# Designing a nanobody against an OmpR/PhoB-type domain

The target is an OmpR/PhoB-type domain-containing protein from Burkholderiales, and the sequence shown may be just one domain of it. The binding site is a patch of strands and loops that mixes charged and hydrophobic side chains. The binder is a 118-residue nanobody.

Target sequence: MRRSRPVSSATELGDLRFDRDTRRATVRGEPLELSPREWMLLELLLSQRDRVVTKDQIGEAWALDRTEAGAPSSIEVYIHRLRRKLEQSGLSIRTVRGLGYLLEAEA

Starting nanobody: QVQLVESGGGLVQPGGSLRLSCVDSRSISLYILLNWYRQAPGKERELVAALYKNGTTFYADSVKGRFTISRDNAKNTVYLQMRDLKPEDTAVYYCNLIDAETLRRTPWGQGTQVTVSS

A model of the two together, with the target as the first chain:
């Protein structure tokens, strides 16, 4: 009755399942091992999948994370790692030169 | 609602040329990124060409040197000039634009069919 929308906090896109409640992600049912920063990056991209996520947005999201021990690797390194982990998911991350990144679901 | 209208597709012989057009109900100067995608039967949609507001362009390797993206602000139109067409260019072509203020992409239009056959 009061739960007409949404039925779950899990997001399914392509073969990716992303569950914020359990903090687990799978691709084709297989667990996806994500570092905290990789998880935050994927969460941001999923929430904005039809919108370019700017490098400033990523930096701001990571700055709110108080678990950092020092300067992180560059955004490009985390994007590279996430691209590899999303292989065979039906998703791609497009670099939008000079702006940021756009998550796309391949038809 | 914002709707893109693609046109200019058709049947053409290999080696031929076509110019695709994309018209938006809003001014194309409102967009930071102008894109053409294509989707062949049984394949995933792929980025073919992009034109940034600053003039920078991108082309997929499969079309470099044959396709040219351009814009005409006065006509509110984005173009894809295709030359030396090959059978593997057969696909539905879609334009898709990214708003400079919201950074959101436009909804997908119906696309325009390009068929290259001998």

Residues are numbered sequentially along each chain, with no antibody numbering scheme. Every structure and binding change here is computed, not observed. Each mutant is compared with the parent sequence, meaning the best design up to that point.

## L33→I

Q: What happens when the nanobody's CDR1 takes L33→I?

A: The change is predicted to destabilize the complex severely. L33 only grazes target R94 and V96, yet the mutant has no reliable placement. Isoleucine branches closer to the backbone, which may disturb the loop.

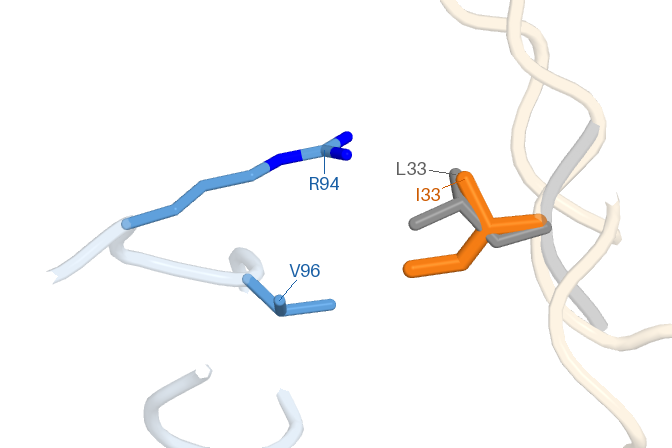
L33→I overlaid on the parent's pose near R94 and V96, with the old side chain gray, the new one orange and target residues blue. These views use one predicted model apiece and draw its polar contacts as dashes; only those that persist from model to model count as bonds in the text.

## R105→E

Q: How does the charge reversal R105→E fare in CDR3?

A: It brings a large predicted loss. R105 forms a salt bridge with target E104, shares a backbone hydrogen bond with target D50 and rests against target L102. The mutant cannot be positioned with confidence, plausibly because both acids repel glutamate.

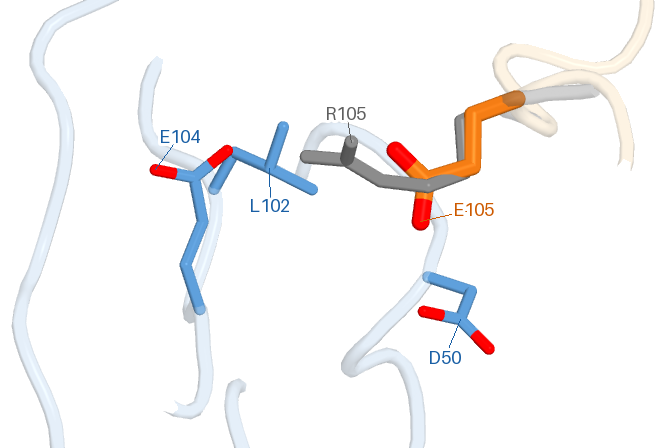
R105→E overlaid on the parent's pose, with target D50, L102 and E104.

## I98→L

Q: What does I98→L do in CDR3?

A: This mutant is predicted to bind far more weakly. I98 lies against target V52, while the leucine version finds no dependable binding position. The two residues are isomers, so shape seems to matter here.

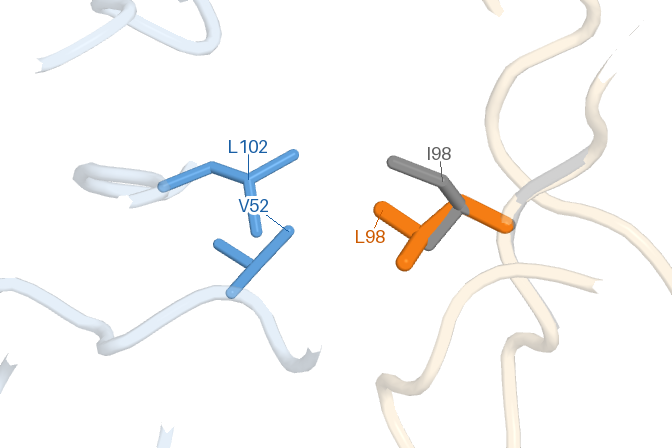
L98 replacing I98 on the parent's pose, beside target V52 and L102.

## Y52→E

Q: What follows from Y52→E in CDR2?

A: It is predicted to improve binding, and the mutant becomes the parent sequence. Y52 leans on target R97 and hydrogen-bonds to its backbone, whereas E52 merely brushes target T95.

The nanobody shifts, however. Its E44 leaves the like-charged target E106 and hydrogen-bonds to the backbone of target G14. Its L33 and E46 settle against target R94 and A105 respectively, although its Y37 loses a hydrogen bond to R94. The gain probably comes from this rearrangement more than from the glutamate's own contact.

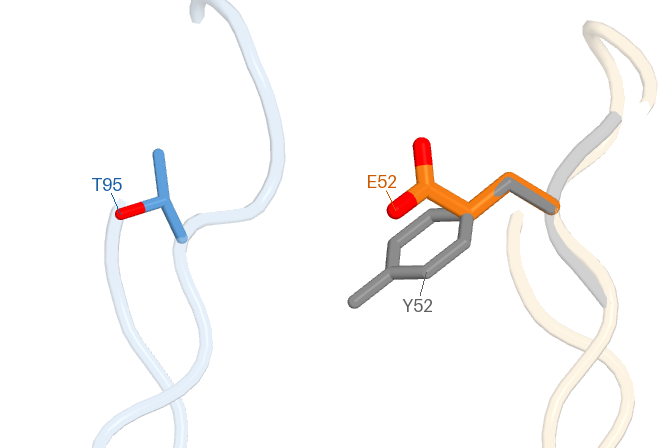
Y52→E near target T95, with the old binder superimposed on the new pose.

## L103→G

Q: What is the effect of L103→G in CDR3?

A: Binding is predicted to be badly impaired. L103 pairs its backbone with that of target V52, and the glycine mutant's placement is uncertain. Glycine can make the same bond, but its flexibility may leave the loop too loose to hold it.

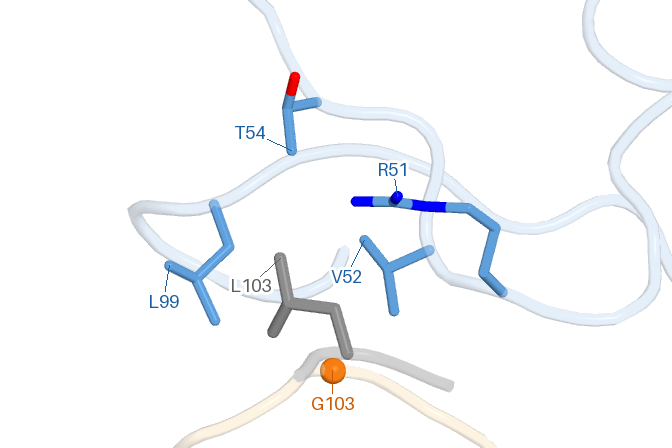
L103→G on the parent's pose, among target R51, V52, T54 and L99.

## I98→F

Q: How does an aromatic ring fare in CDR3, with I98→F?

A: The predicted loss is large. In the current parent, I98 makes only light contact with target V52, and phenylalanine yields no trustworthy arrangement. The ring may crowd the loop, though the contacts do not show this.

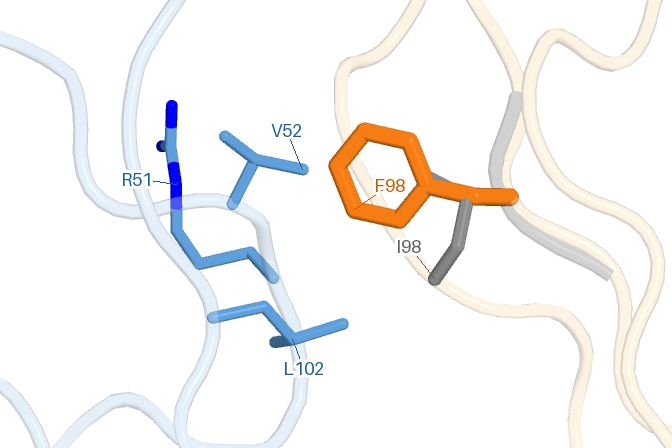
I98→F overlaid on the parent's pose, with target R51, V52 and L102.

## R105→L

Q: What does R105→L do at this CDR3 position?

A: It is predicted to destabilize the complex greatly. Leucine keeps the backbone bond and packing with target D50, but loses arginine's salt bridge to target E104 and hydrogen bond to the backbone of target R49. Framework contacts through Y37, E44 and E46 also drop away, and modest gains elsewhere in CDR3 evidently do not compensate.

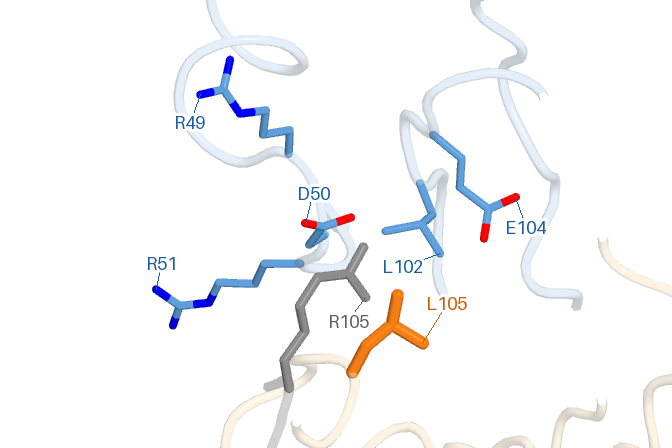
R105→L beside target R49, D50, L102 and E104.

## I32→H

Q: What comes of I32→H in CDR1?

A: Much weaker binding is predicted. I32 skims target V96 and L99, and the histidine mutant has no convincing placement. A polar ring may suit these hydrophobic neighbors poorly, or fit the loop less well.

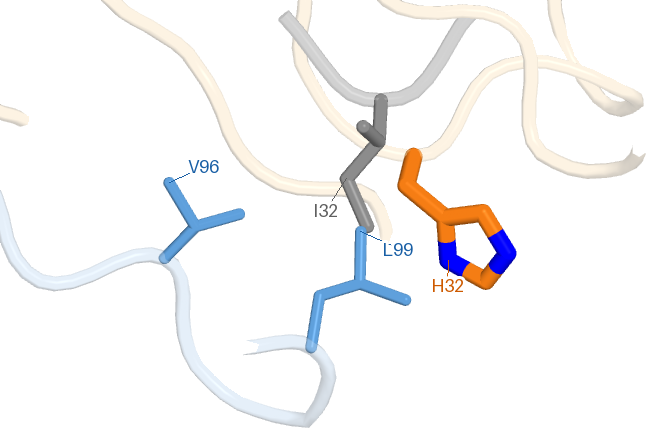
I32→H next to target V96 and L99.

## R105→P

Q: How does the complex respond to R105→P in CDR3?

A: The change is predicted to impair binding. Proline, which lacks both a charge and a backbone NH, gives up the bonds to target R49, D50 and E104 and rests on target L102.

The pose moves: nanobody L47 and F58 meet target R97, and nanobody N96 hydrogen-bonds to target R94 in place of N35. This alternative fit may explain why the loss is smaller than with leucine.

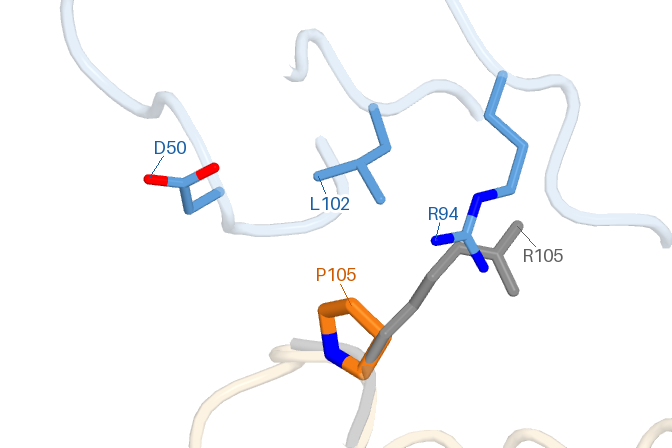
R105→P with target D50, R94 and L102, the old binder superimposed on the new pose.

## L33→V

Q: What happens with L33→V in CDR1?

A: A large loss is predicted. L33 now lies against target R94, whereas the shorter valine contacts target V96. Added contacts from nanobody I32, E46 and I98 do not rescue it. Valine and isoleucine both branch next to the backbone, suggesting that this position prefers leucine's shape.

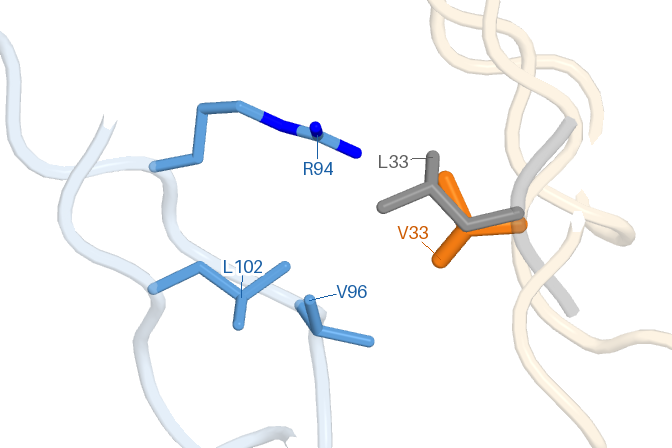
L33→V with target R94, V96 and L102.

## F58→V

Q: What does F58→V do in CDR2?

A: Predicted binding is essentially unchanged, and the parent sequence stays. F58 rests against target E106, which valine hardly reaches. The ring's contact with this acidic residue apparently contributes little.

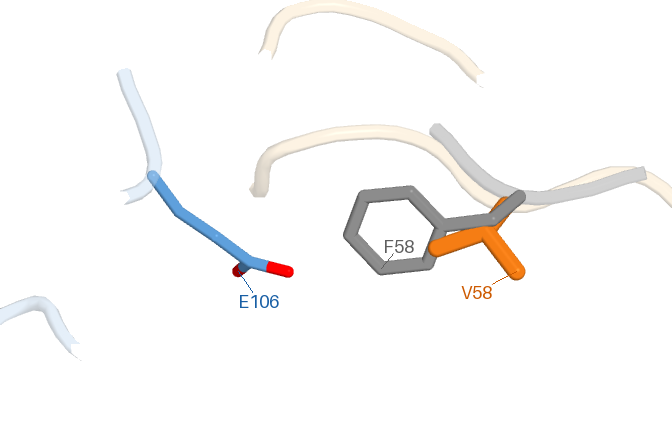
F58→V beside target E106.

## A50→Q

Q: How does a longer, polar side chain fare in CDR2, with A50→Q?

A: The mutant is predicted to bind much more weakly. A50 just reaches target R94. Glutamine hydrogen-bonds to the backbone of target R97, but the pose shifts, and nanobody L33 and N35 lose their hold on R94. The bond from nanobody E44 to target G14 also goes. The parent's fit probably leaves little room here.

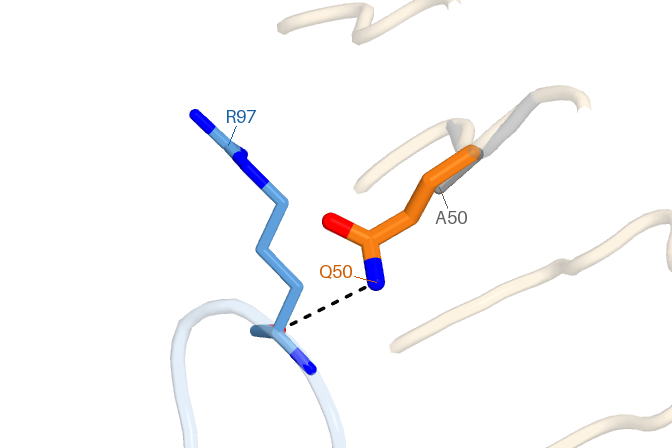
A50→Q near target R97, with the old binder superimposed on the new pose.

## L103→V

Q: What is the result of L103→V in CDR3?

A: The complex is predicted to be far less stable. The parent's backbone bond to target V52 gives way to an uncertain placement. Since valine is less flexible than glycine and also loses, leucine's size and shape probably help seat this segment.

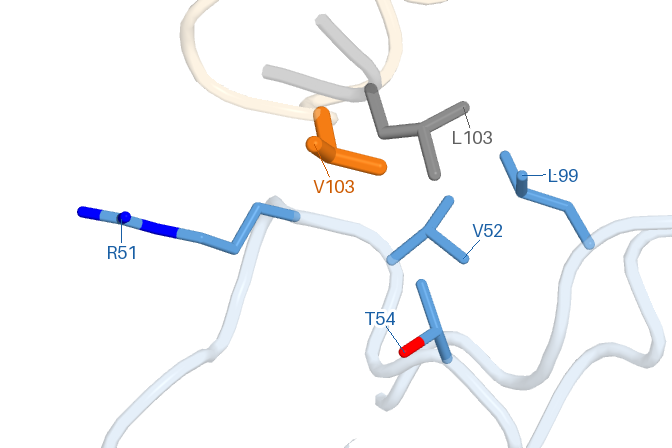
L103→V among target R51, V52, T54 and L99.

## I98→T

Q: Where does I98→T in CDR3 lead?

A: It leads to a large predicted loss, with no reliable binding position. Threonine branches like isoleucine but is smaller and polar. The slight contact of I98 with target V52 hardly explains why leucine, phenylalanine and threonine all cost so much, so isoleucine may be supporting the loop itself.

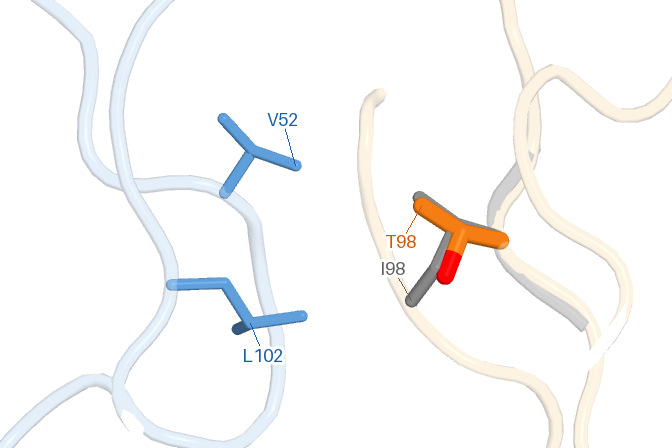
I98→T overlaid on the parent's pose, near target V52 and L102.

## F58→R

Q: What does F58→R bring to CDR2?

A: It is predicted to stabilize the complex, and this mutant is the new parent sequence. Where phenylalanine simply touches target E106, arginine forms a salt bridge with it and hydrogen-bonds to target S92. Nanobody L47 also gains contact with E106.

R58 lies against the like-charged target R94, but the new bonds seem to outweigh any repulsion. Given valine's neutral result, the gain likely reflects what arginine adds more than removal of the ring.

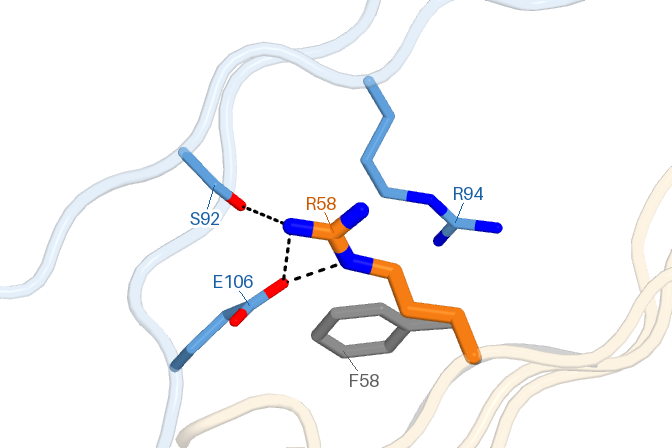
F58→R with target S92, R94 and E106.

## R105→K

Q: How does R105→K, which keeps the charge, fare in CDR3?

A: It is predicted to impair binding severely. Lysine retains the backbone bond to target D50, but its salt bridge goes to D50 instead of target E104, and the bond to target R49 disappears. CDR3 gains some contacts while framework E44 and E46 lose theirs. Charge alone appears insufficient without arginine's reach and broad hydrogen-bonding tip.

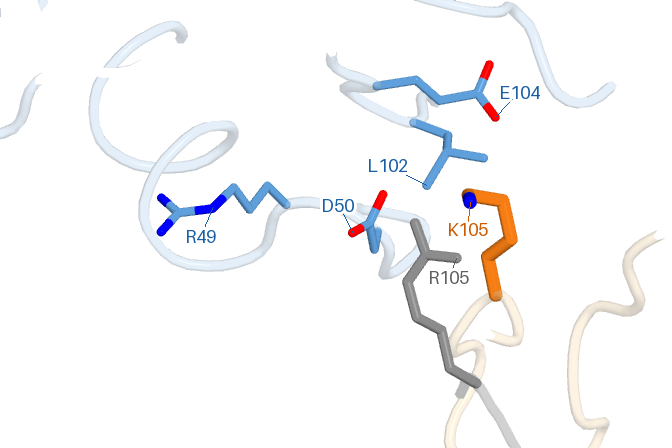
R105→K beside target R49, D50, L102 and E104.

## L103→G with R58 present

Q: What does L103→G do in the parent that carries R58?

A: Again the predicted loss is large. L103 still pairs with the backbone of target V52, and glycine again leaves the placement unresolved. The new CDR2 bonds apparently cannot offset a disturbed CDR3.

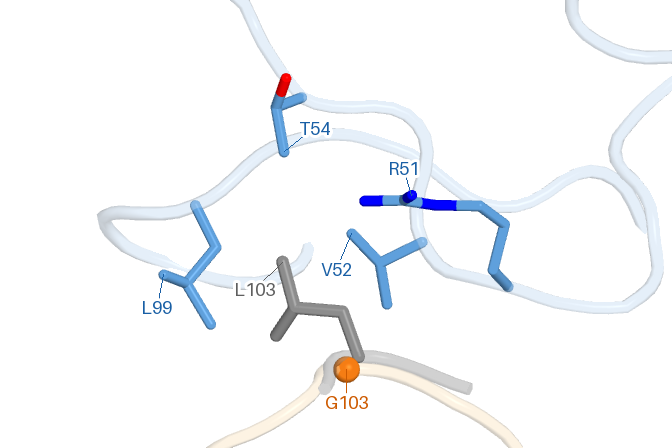
L103→G overlaid on the parent's pose, with target R51, V52, T54 and L99.

## E52→D

Q: What follows from shortening the CDR2 acid, E52→D?

A: Far weaker binding is predicted, with no dependable arrangement. E52 has only a glancing contact with target T95, so the contacts do not explain this. The result does suggest that glutamate's advantage over tyrosine involves more than charge or smaller size.

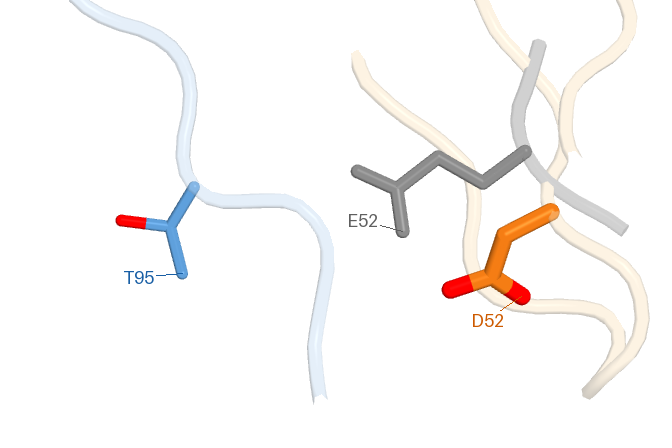
E52→D near target T95.

## I32→V

Q: What is the effect of I32→V in CDR1?

A: It is predicted to destabilize the complex sharply. I32 lightly touches target V96 and L99, and the valine mutant cannot be placed with confidence. With both histidine and hydrophobic valine disfavored, isoleucine's exact size and shape seem important.

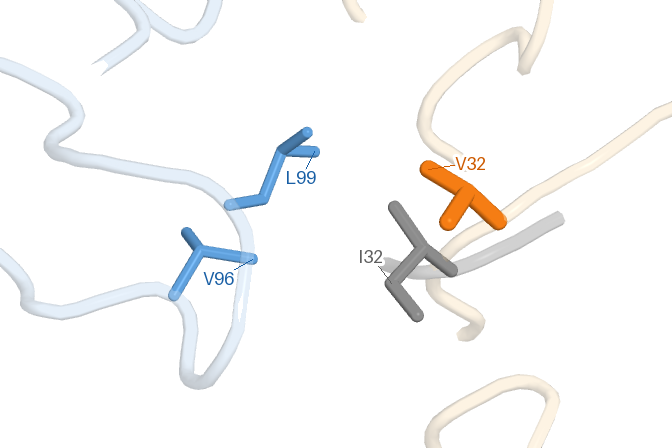
I32→V beside target V96 and L99.

## The resulting design

The best design carries Y52→E/F58→R. It is predicted to bind far more tightly than the starting nanobody, and its modelled interface is moderately confident.

Final nanobody: QVQLVESGGGLVQPGGSLRLSCVDSRSISLYILLNWYRQAPGKERELVAALEKNGTTRYADSVKGRFTISRDNAKNTVYLQMRDLKPEDTAVYYCNLIDAETLRRTPWGQGTQVTVSS

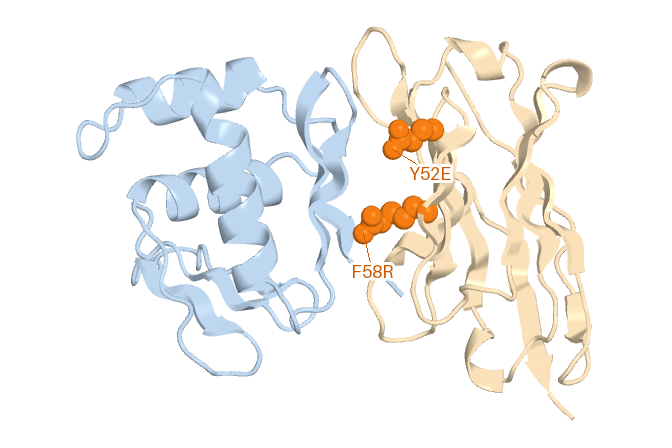
The whole final complex, with the target pale blue, the nanobody pale orange and the changed side chains as orange spheres.

## What this target wants

The predictions favor a CDR3 that pairs its backbone with target D50 and V52, using leucine at 103 and arginine at 105. That arginine also reaches target E104 and the backbone of R49, and no tested substitute matches it. In CDR2, they favor arginine at 58 to engage target S92 and E106, glutamate at 52 and a small alanine at 50.

The rest of the modelled interface centers on target R94, met by nanobody L33 and N35, and on target E104 to A107, met by framework residues including Y37, E46 and L47. These framework positions and N35 are not varied, so their preferences remain unknown.

The predictions argue against adding bulk at nanobody position 50, trimming L33 or L103, and replacing I32 or I98, even though those isoleucines make little contact. Seemingly conservative swaps deserve particular caution: L33→I, I98→L, R105→K, E52→D and I32→V all bring large predicted losses.